User: A helical tyrosine flanked by acidic residues marks a site on the Lrp/AsnC family transcriptional regulator from Maritalea. What suits this surface in an antibody Fv?

Target: MTTCVFVQLRCHPGKTYEVADAIYEREITSELYSTSGDFDLLMKIYIPDGEDVGMFINDHIVDIPGISRSLTTLTFKAF

Starting antibody: VH: EVQLQQSGAELVKPGASVKLSCKASGYTSNNFFVHWVKQRPGRGLEWIGRIHLVFERAKYNEKFKSKATLTVDKPSSTAYMQLSSLTSEDSAVYYCARKEIIQGTKSFYWGQGTTLTVSS VL: QAVVTQESALTTSPGETVTLTCRSSTGAVNPYNYKNWVQEKPDHLFTGLIGGRLKRRPGVPARFSGSLIGNKAALTITGAQTEDEAIYFCALRIEGQSVFGGGTKLTVL

Computed backbone of the complex, before any changes:
Amino acid sequence: MTTCVFVQLRCHPGKTYEVADAIYEREITSELYSTSGDFDLLMKIYIPDGEDVGMFINDHIVDIPGISRSLTTLTFKAF
Amino acid sequence: EVQLQQSGAELVKPGASVKLSCKASGYTSNNFFVHWVKQRPGRGLEWIGRIHLVFERAKYNEKFKSKATLTVDKPSSTAYMQLSSLTSEDSAVYYCARKEIIQGTKSFYWGQGTTLTVSS
Amino acid sequence: QAVVTQESALTTSPGETVTLTCRSSTGAVNPYNYKNWVQEKPDHLFTGLIGGRLKRRPGVPARFSGSLIGNKAALTITGAQTEDEAIYFCALRIEGQSVFGGGTKLTVL
């Protein structure tokens, strides 16, 4: 069906809210959190069946202005 | 069912300000944008801006940035738009629309509109 | 000066398939700049039809579908019905702004 992935984003200084707003505007996340540590935002997303995960991330997320890094974590099974 | 109830028609003088309201009733979630749209005959729809209910931060069409101020009152689920320094160009029907912003399922409801007439 | 262009009017008949299009003056319509399709019926009755990622909204009849074709957004009504007579607006995101098209008046005779 759909693949669940988590995406962590590092934002340029002062850009985290603008990035979060753009994520919501694109309607591409089921959950979004601000986080501490090496990343600023954590997304939980579901990749539609038949779509390539890497292409989805590149097409919808990593070109949002204000993102400096992303890290995608695939999931295999929920416990 | 979700309904958006907008405030009643307004007749105001040039130079005044007006505050329009948009109240949601029925089932609601907190994770949505409230959009405001202007409609004049022959000019189609113009997007004024939107406000995120949870963050309470607005984004505006540059054309309206000095004209409109968007706010929300979370306890009452009511969004507001204040229009300032009114002129005849501000006479229009103004709509609010609620757009859920979570992936997968997207609710999109429109209010009934508020007619604003600016007349000397 | 970004402009979103739609057909001003189209006429169809019950049972026919009709496609409305939506074009941007600044480039191709793609998943990043496409926003939605909205129907306006008489007495200012607005209904969202096709939302983000071209998903049909709950309660919208299956005859309505959205697609991205030829650098345009398209709204297709497969088997048009008389109650589909309405004005249809598309909205795109251009340069950080939401921009509506001028609307297509669909007549079903």

Reply: That tyrosine is target Y24. Numbering runs sequentially along each chain, not by an antibody scheme. All structures and binding effects here are computed estimates that experiments would have to confirm.

User: Heavy-chain R50 forms salt bridges with target D21 and E25. Heavy-chain Q103 rests against target I28, T29 and Y46, hydrogen-bonding to the backbone of the last two. Do R to N at position 50 and Q to Y at position 103 make the antibody less sticky?

Reply: Yes, it is predicted to be less sticky, so the starting design remains the current lead. No reliable pose emerges. Losing a positive charge beside two acids may hurt, but the substitutions cannot be separated.

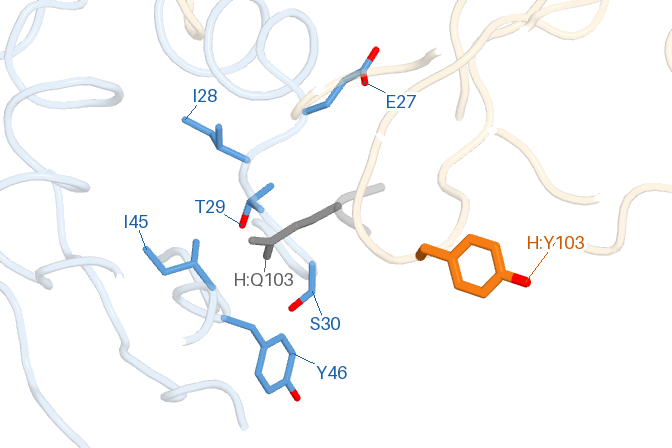
Heavy-chain Q to Y at position 103, overlaid on the earlier pose, with the old side chain gray, the new orange, and target residues including I28, T29 and Y46 blue. Dashes in these pictures mark polar contacts in a single prediction; the text follows the consensus of the predictions, so the two can differ.

User: Heavy-chain H52 grazes target Y24, and heavy-chain F55 lies against Y17 and Y24. How does a mutant with H to N at position 52 and F to L at position 55 fare?

Reply: It fares far better in the predictions and becomes the current lead. N52 hydrogen-bonds to target D21, L55 nestles among target Y17, A20, D21 and Y24, and heavy-chain V54 now meets Y24. Smaller side chains may fit the helix more closely, though neither earns sole credit.

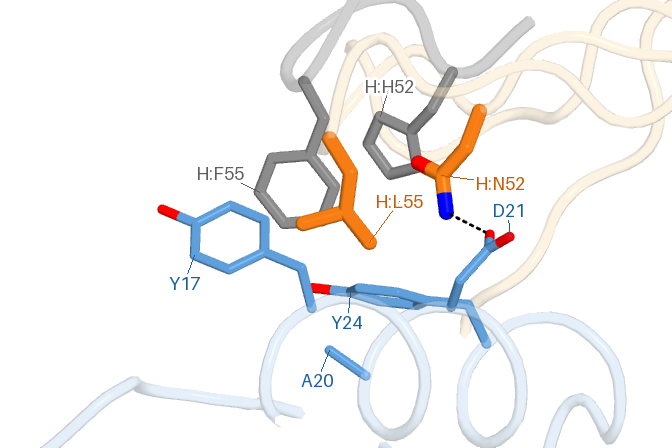
Heavy-chain H to N at position 52 and F to L at position 55, with target Y17, A20, D21 and Y24.

User: Heavy-chain I101 leans on target Y24. How would I to L at position 101 change engagement?

Reply: It greatly weakens predicted engagement. Leucine finds no lasting contact, and heavy-chain Q103 loses target I28 and T29, although heavy-chain K99 and K106 gain contacts with target E27. Isoleucine's branching probably helps seat the loop.

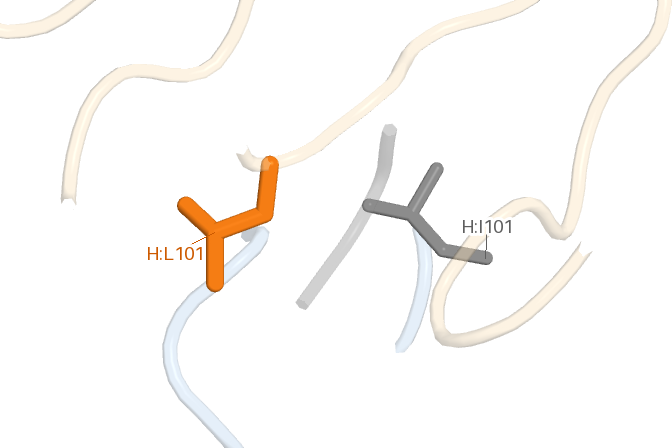
Heavy-chain I to L at position 101, overlaid in the mutant's pose.

User: Heavy-chain L55 sits on the target helix, and heavy-chain R57 touches its Y17. Do L to Y at position 55 and R to K at position 57 reduce stickiness?

Reply: Yes, predicted stickiness falls sharply. There is no dependable pose to explain it, though tyrosine may be too bulky here.

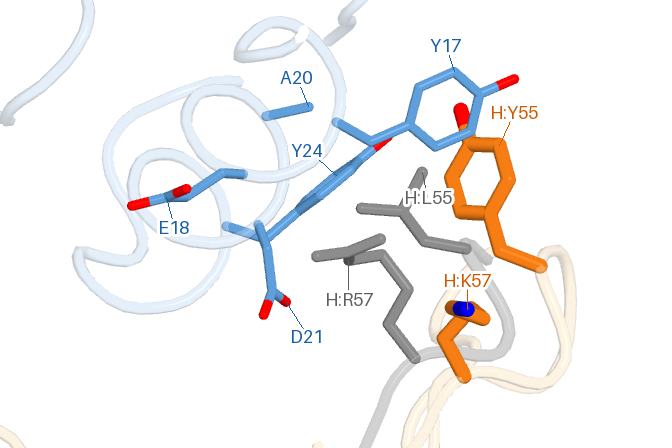
Heavy-chain L to Y at position 55 and R to K at position 57, overlaid near target Y17, D21 and Y24.

User: Heavy-chain E100 brushes target E27, and heavy-chain I102 contacts target S30. How do E to Y at position 100 and I to V at position 102 fare?

Reply: The mutant is predicted to fare worse. Neither new residue holds a contact. Heavy-chain F32 reaches target Y24, but heavy-chain I101 leaves it, and heavy-chain Q103 loses target I28 and its backbone bond to T29. The pair may unsettle the loop.

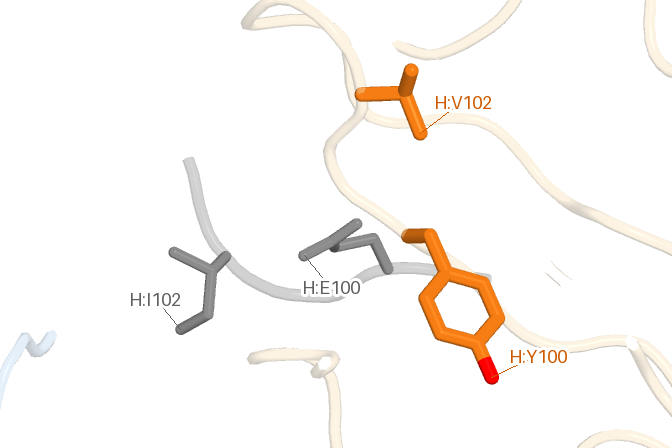
Heavy-chain E to Y at position 100 and I to V at position 102, overlaid in the mutant's pose.

User: Light-chain R93 lies near target R26. How would R to F at position 93 change engagement?

Reply: It strengthens modelled engagement, and this mutant becomes the current lead. F93 rests against target E25, whose backbone gains a hydrogen bond from light-chain K35. Replacing repulsion between positive charges with packing is the likely benefit.

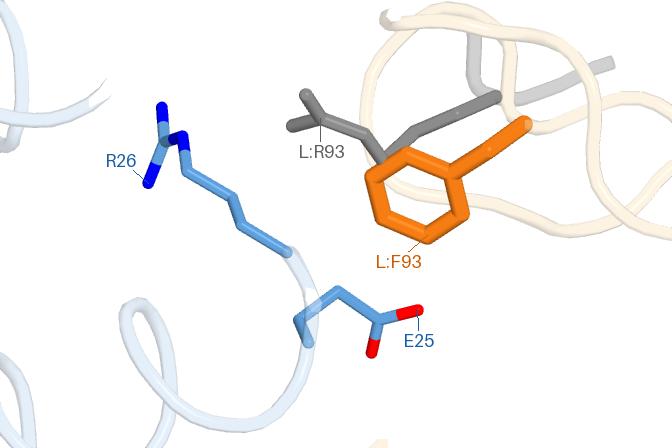
Light-chain R to F at position 93, with target E25 and R26.

User: In this background, heavy-chain I101 still touches target Y24. Does I to L at position 101 make it less sticky?

Reply: Yes, much less sticky by prediction, with no settled pose. The repeated result suggests that shape matters here beyond hydrophobicity.

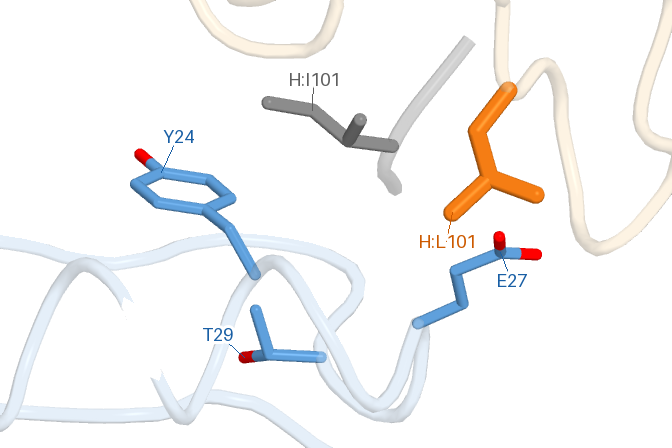
Heavy-chain I to L at position 101, overlaid near target Y24, E27 and T29.

User: Heavy-chain K99 forms a salt bridge with target E27. How does K to R at position 99 fare?

Reply: Far worse, computationally, and no trustworthy pose results. The charge is conserved, so arginine's longer reach and broader tip may be the problem.

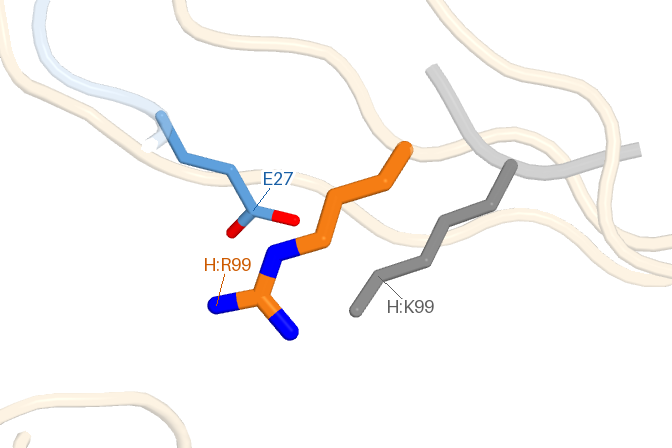
Heavy-chain K to R at position 99, with target E27.

User: Heavy-chain R57 contacts target Y17, while heavy-chain I102 now skims target T29 and S30. How would R to I at position 57 and I to F at position 102 change engagement?

Reply: Predicted engagement weakens greatly. The placement is uncertain, so contacts cannot say which substitution is responsible.

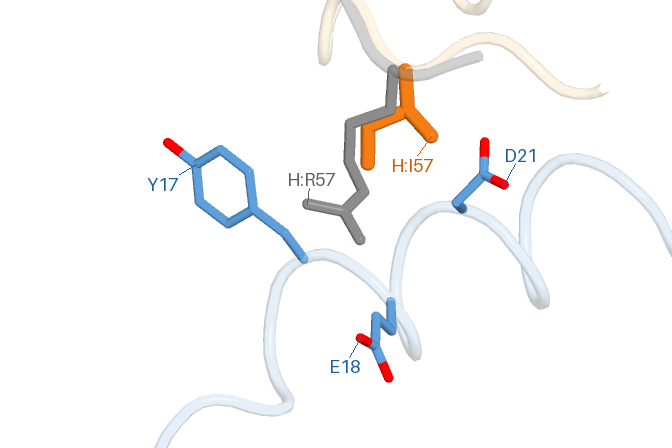
Heavy-chain R to I at position 57, with target Y17, E18 and D21.

User: Does heavy-chain I to F at position 102 alone, beside target T29 and S30, reduce stickiness?

Reply: Yes, expected stickiness drops steeply, again without a reliable pose. The ring may crowd the loop. This could account for the previous result, leaving the effect at position 57 unknown.

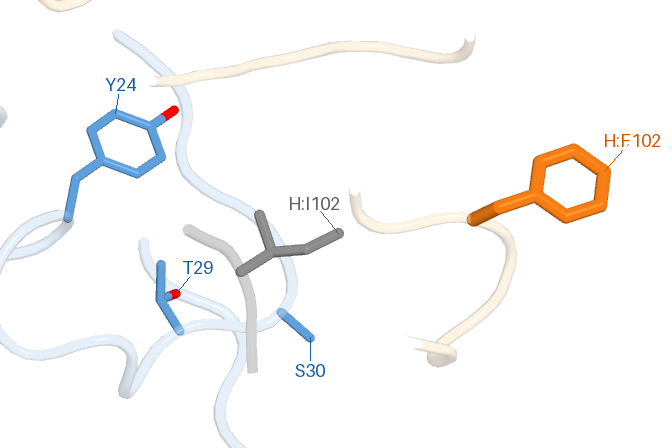
Heavy-chain I to F at position 102, overlaid near target Y24, T29 and S30.

User: Heavy-chain L55 touches target Y17, A20, D21 and Y24. How does L to Y at position 55 fare alone?

Reply: It is predicted to fare far worse, with no clear placement. The space around target A20 probably accommodates leucine more easily than a ring.

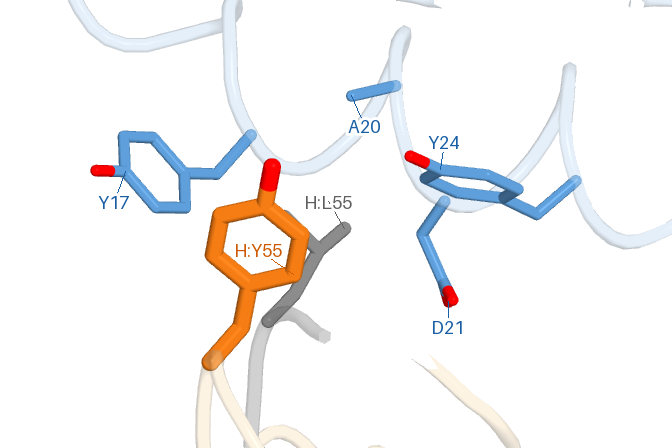
Heavy-chain L to Y at position 55, overlaid near target Y17, A20, D21 and Y24.

User: Heavy-chain F33 lies against target Y24 and E25, and heavy-chain Q103 against target I28, T29 and Y46. How would F to L at position 33 and Q to A at position 103 change engagement?

Reply: They greatly weaken computed engagement, leaving the pose unresolved. Both shrink contacting side chains, so either could contribute.

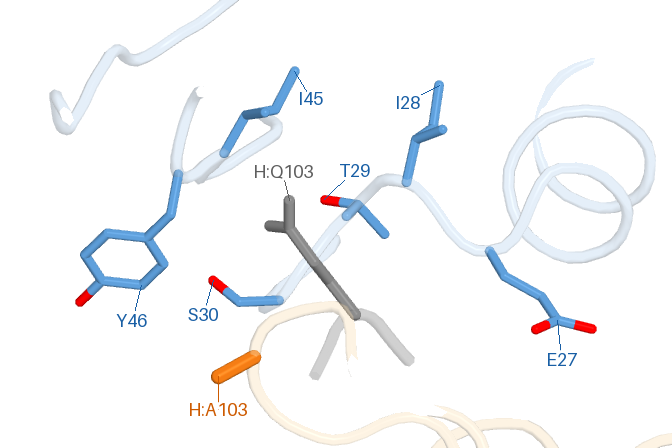
Heavy-chain Q to A at position 103, overlaid near target I28, T29 and Y46.

User: Heavy-chain F33 and L55 both touch target Y24. Do F to L at position 33 and L to W at position 55 reduce stickiness?

Reply: Yes, the predicted loss is large, and no convincing pose appears. Crowding by tryptophan would match the tyrosine result, but position 33 changes too.

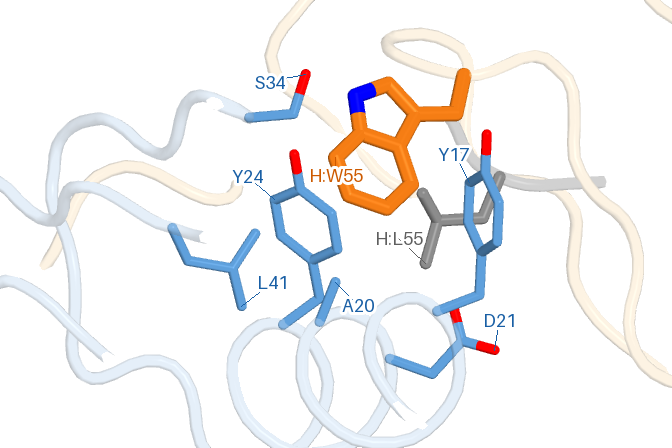
Heavy-chain L to W at position 55, with target Y17, A20, D21 and Y24.

User: Light-chain R53 lightly touches target E27, F56 and H60. How does R to E at position 53 fare together with heavy-chain F to H at position 33, beside target Y24 and E25?

Reply: Far worse in the predictions, with no dependable pose. Glutamate may repel target E27, or histidine may pack less well.

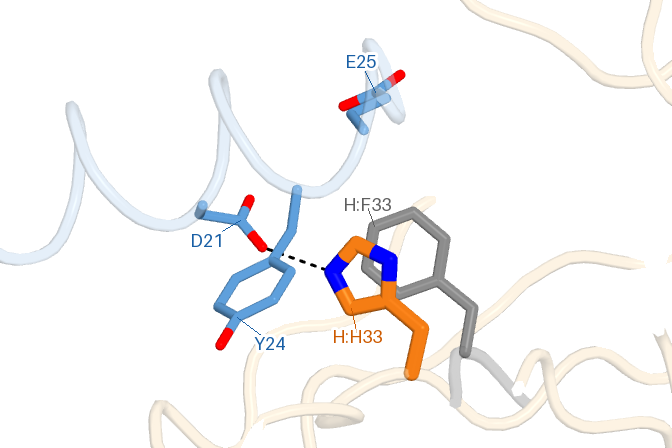
Heavy-chain F to H at position 33, with target D21, Y24 and E25.

User: Heavy-chain F33 and light-chain F93 both contact target E25. How would F to Y at position 33 and F to R at position 93 change engagement?

Reply: Modelled engagement weakens greatly. Y33 keeps its packing and adds hydrogen bonds to target D21 and E25, while R93 forms a salt bridge with E25. However, R93 again neighbors target R26, and light-chain K35 loses its backbone bond to E25. Repulsion and the cost of burying a hydroxyl may outweigh the added bonds.

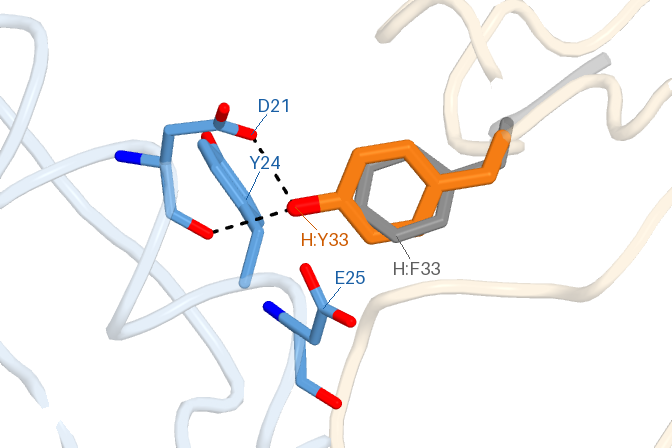
Heavy-chain F to Y at position 33, with target D21, Y24 and E25.

User: Heavy-chain S107 has no lasting target contact. Light-chain Y32 lies against target D59 and H60, hydrogen-bonding to D59. Do S to G at position 107 and Y to A at position 32 reduce stickiness?

Reply: No, the mutant is predicted to be stickier and becomes the current lead. Neither new residue holds a contact, but heavy-chain I102 now reaches target Y24. The loop may settle better, though the contacts explain little and neither substitution is isolated.

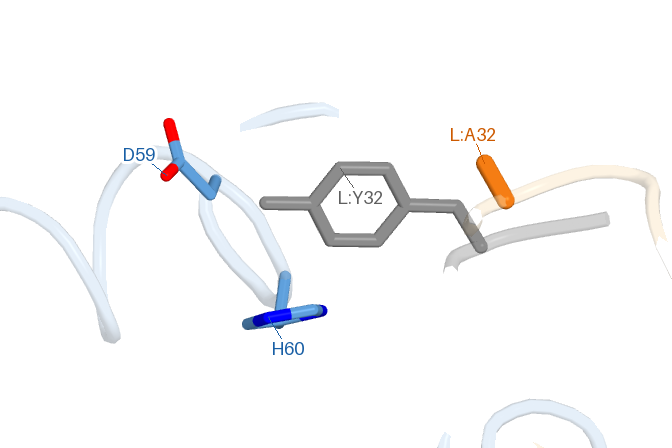
Light-chain Y to A at position 32, with target D59 and H60.

User: Heavy-chain K99 pairs with target E27, while light-chain S98 has no stable target partner. How do K to R at position 99 and S to W at position 98 fare?

Reply: Far worse, by prediction. R99 keeps the salt bridge and W98 grazes E27, but the pose shifts. Heavy-chain N30, F32 and K59 gain contacts, while heavy-chain V54 and I101 lose target Y24 and heavy-chain R57 loses target Y17. Arginine is a plausible cause, given its result alone.

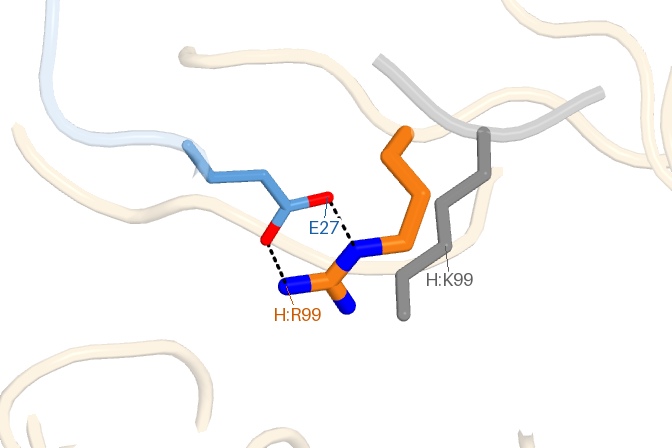
Heavy-chain K to R at position 99, with target E27.

User: Which design comes out best overall?

Reply: The current lead, with heavy-chain N52, L55 and G107 and light-chain A32 and F93. Its predicted binding far exceeds the starting design's, and its interface is confidently modelled.

Final antibody: VH: EVQLQQSGAELVKPGASVKLSCKASGYTSNNFFVHWVKQRPGRGLEWIGRINLVLERAKYNEKFKSKATLTVDKPSSTAYMQLSSLTSEDSAVYYCARKEIIQGTKGFYWGQGTTLTVSS VL: QAVVTQESALTTSPGETVTLTCRSSTGAVNPANYKNWVQEKPDHLFTGLIGGRLKRRPGVPARFSGSLIGNKAALTITGAQTEDEAIYFCALFIEGQSVFGGGTKLTVL

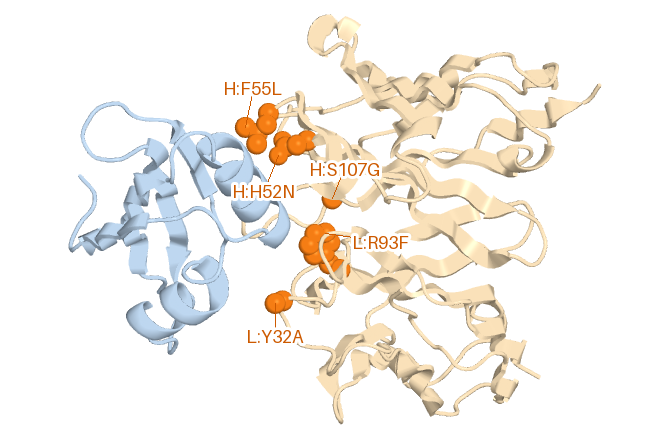
The final complex, with the target pale blue, the antibody pale orange and side chains differing from the start as orange spheres.

User: What does this target want from a binder?

Reply: The predictions favor closely fitted hydrophobic side chains around target Y24: heavy-chain F33, V54, L55, I101 and I102. The nearby acids take positive or polar partners, with heavy-chain R50 and N52 at D21, R50 and light-chain K35 at E25, and heavy-chain K99 at E27. Heavy-chain Q103 hydrogen-bonds to the target backbone at T29 and Y46, and uncharged light-chain F93 suits the spot beside target E25 and R26.

They disfavor positive charge near target R26, aromatic rings at heavy-chain positions 55 and 102, and even the conservative heavy-chain substitutions I to L at position 101 and K to R at position 99. Extra hydrogen bonds alone do not ensure better predicted binding.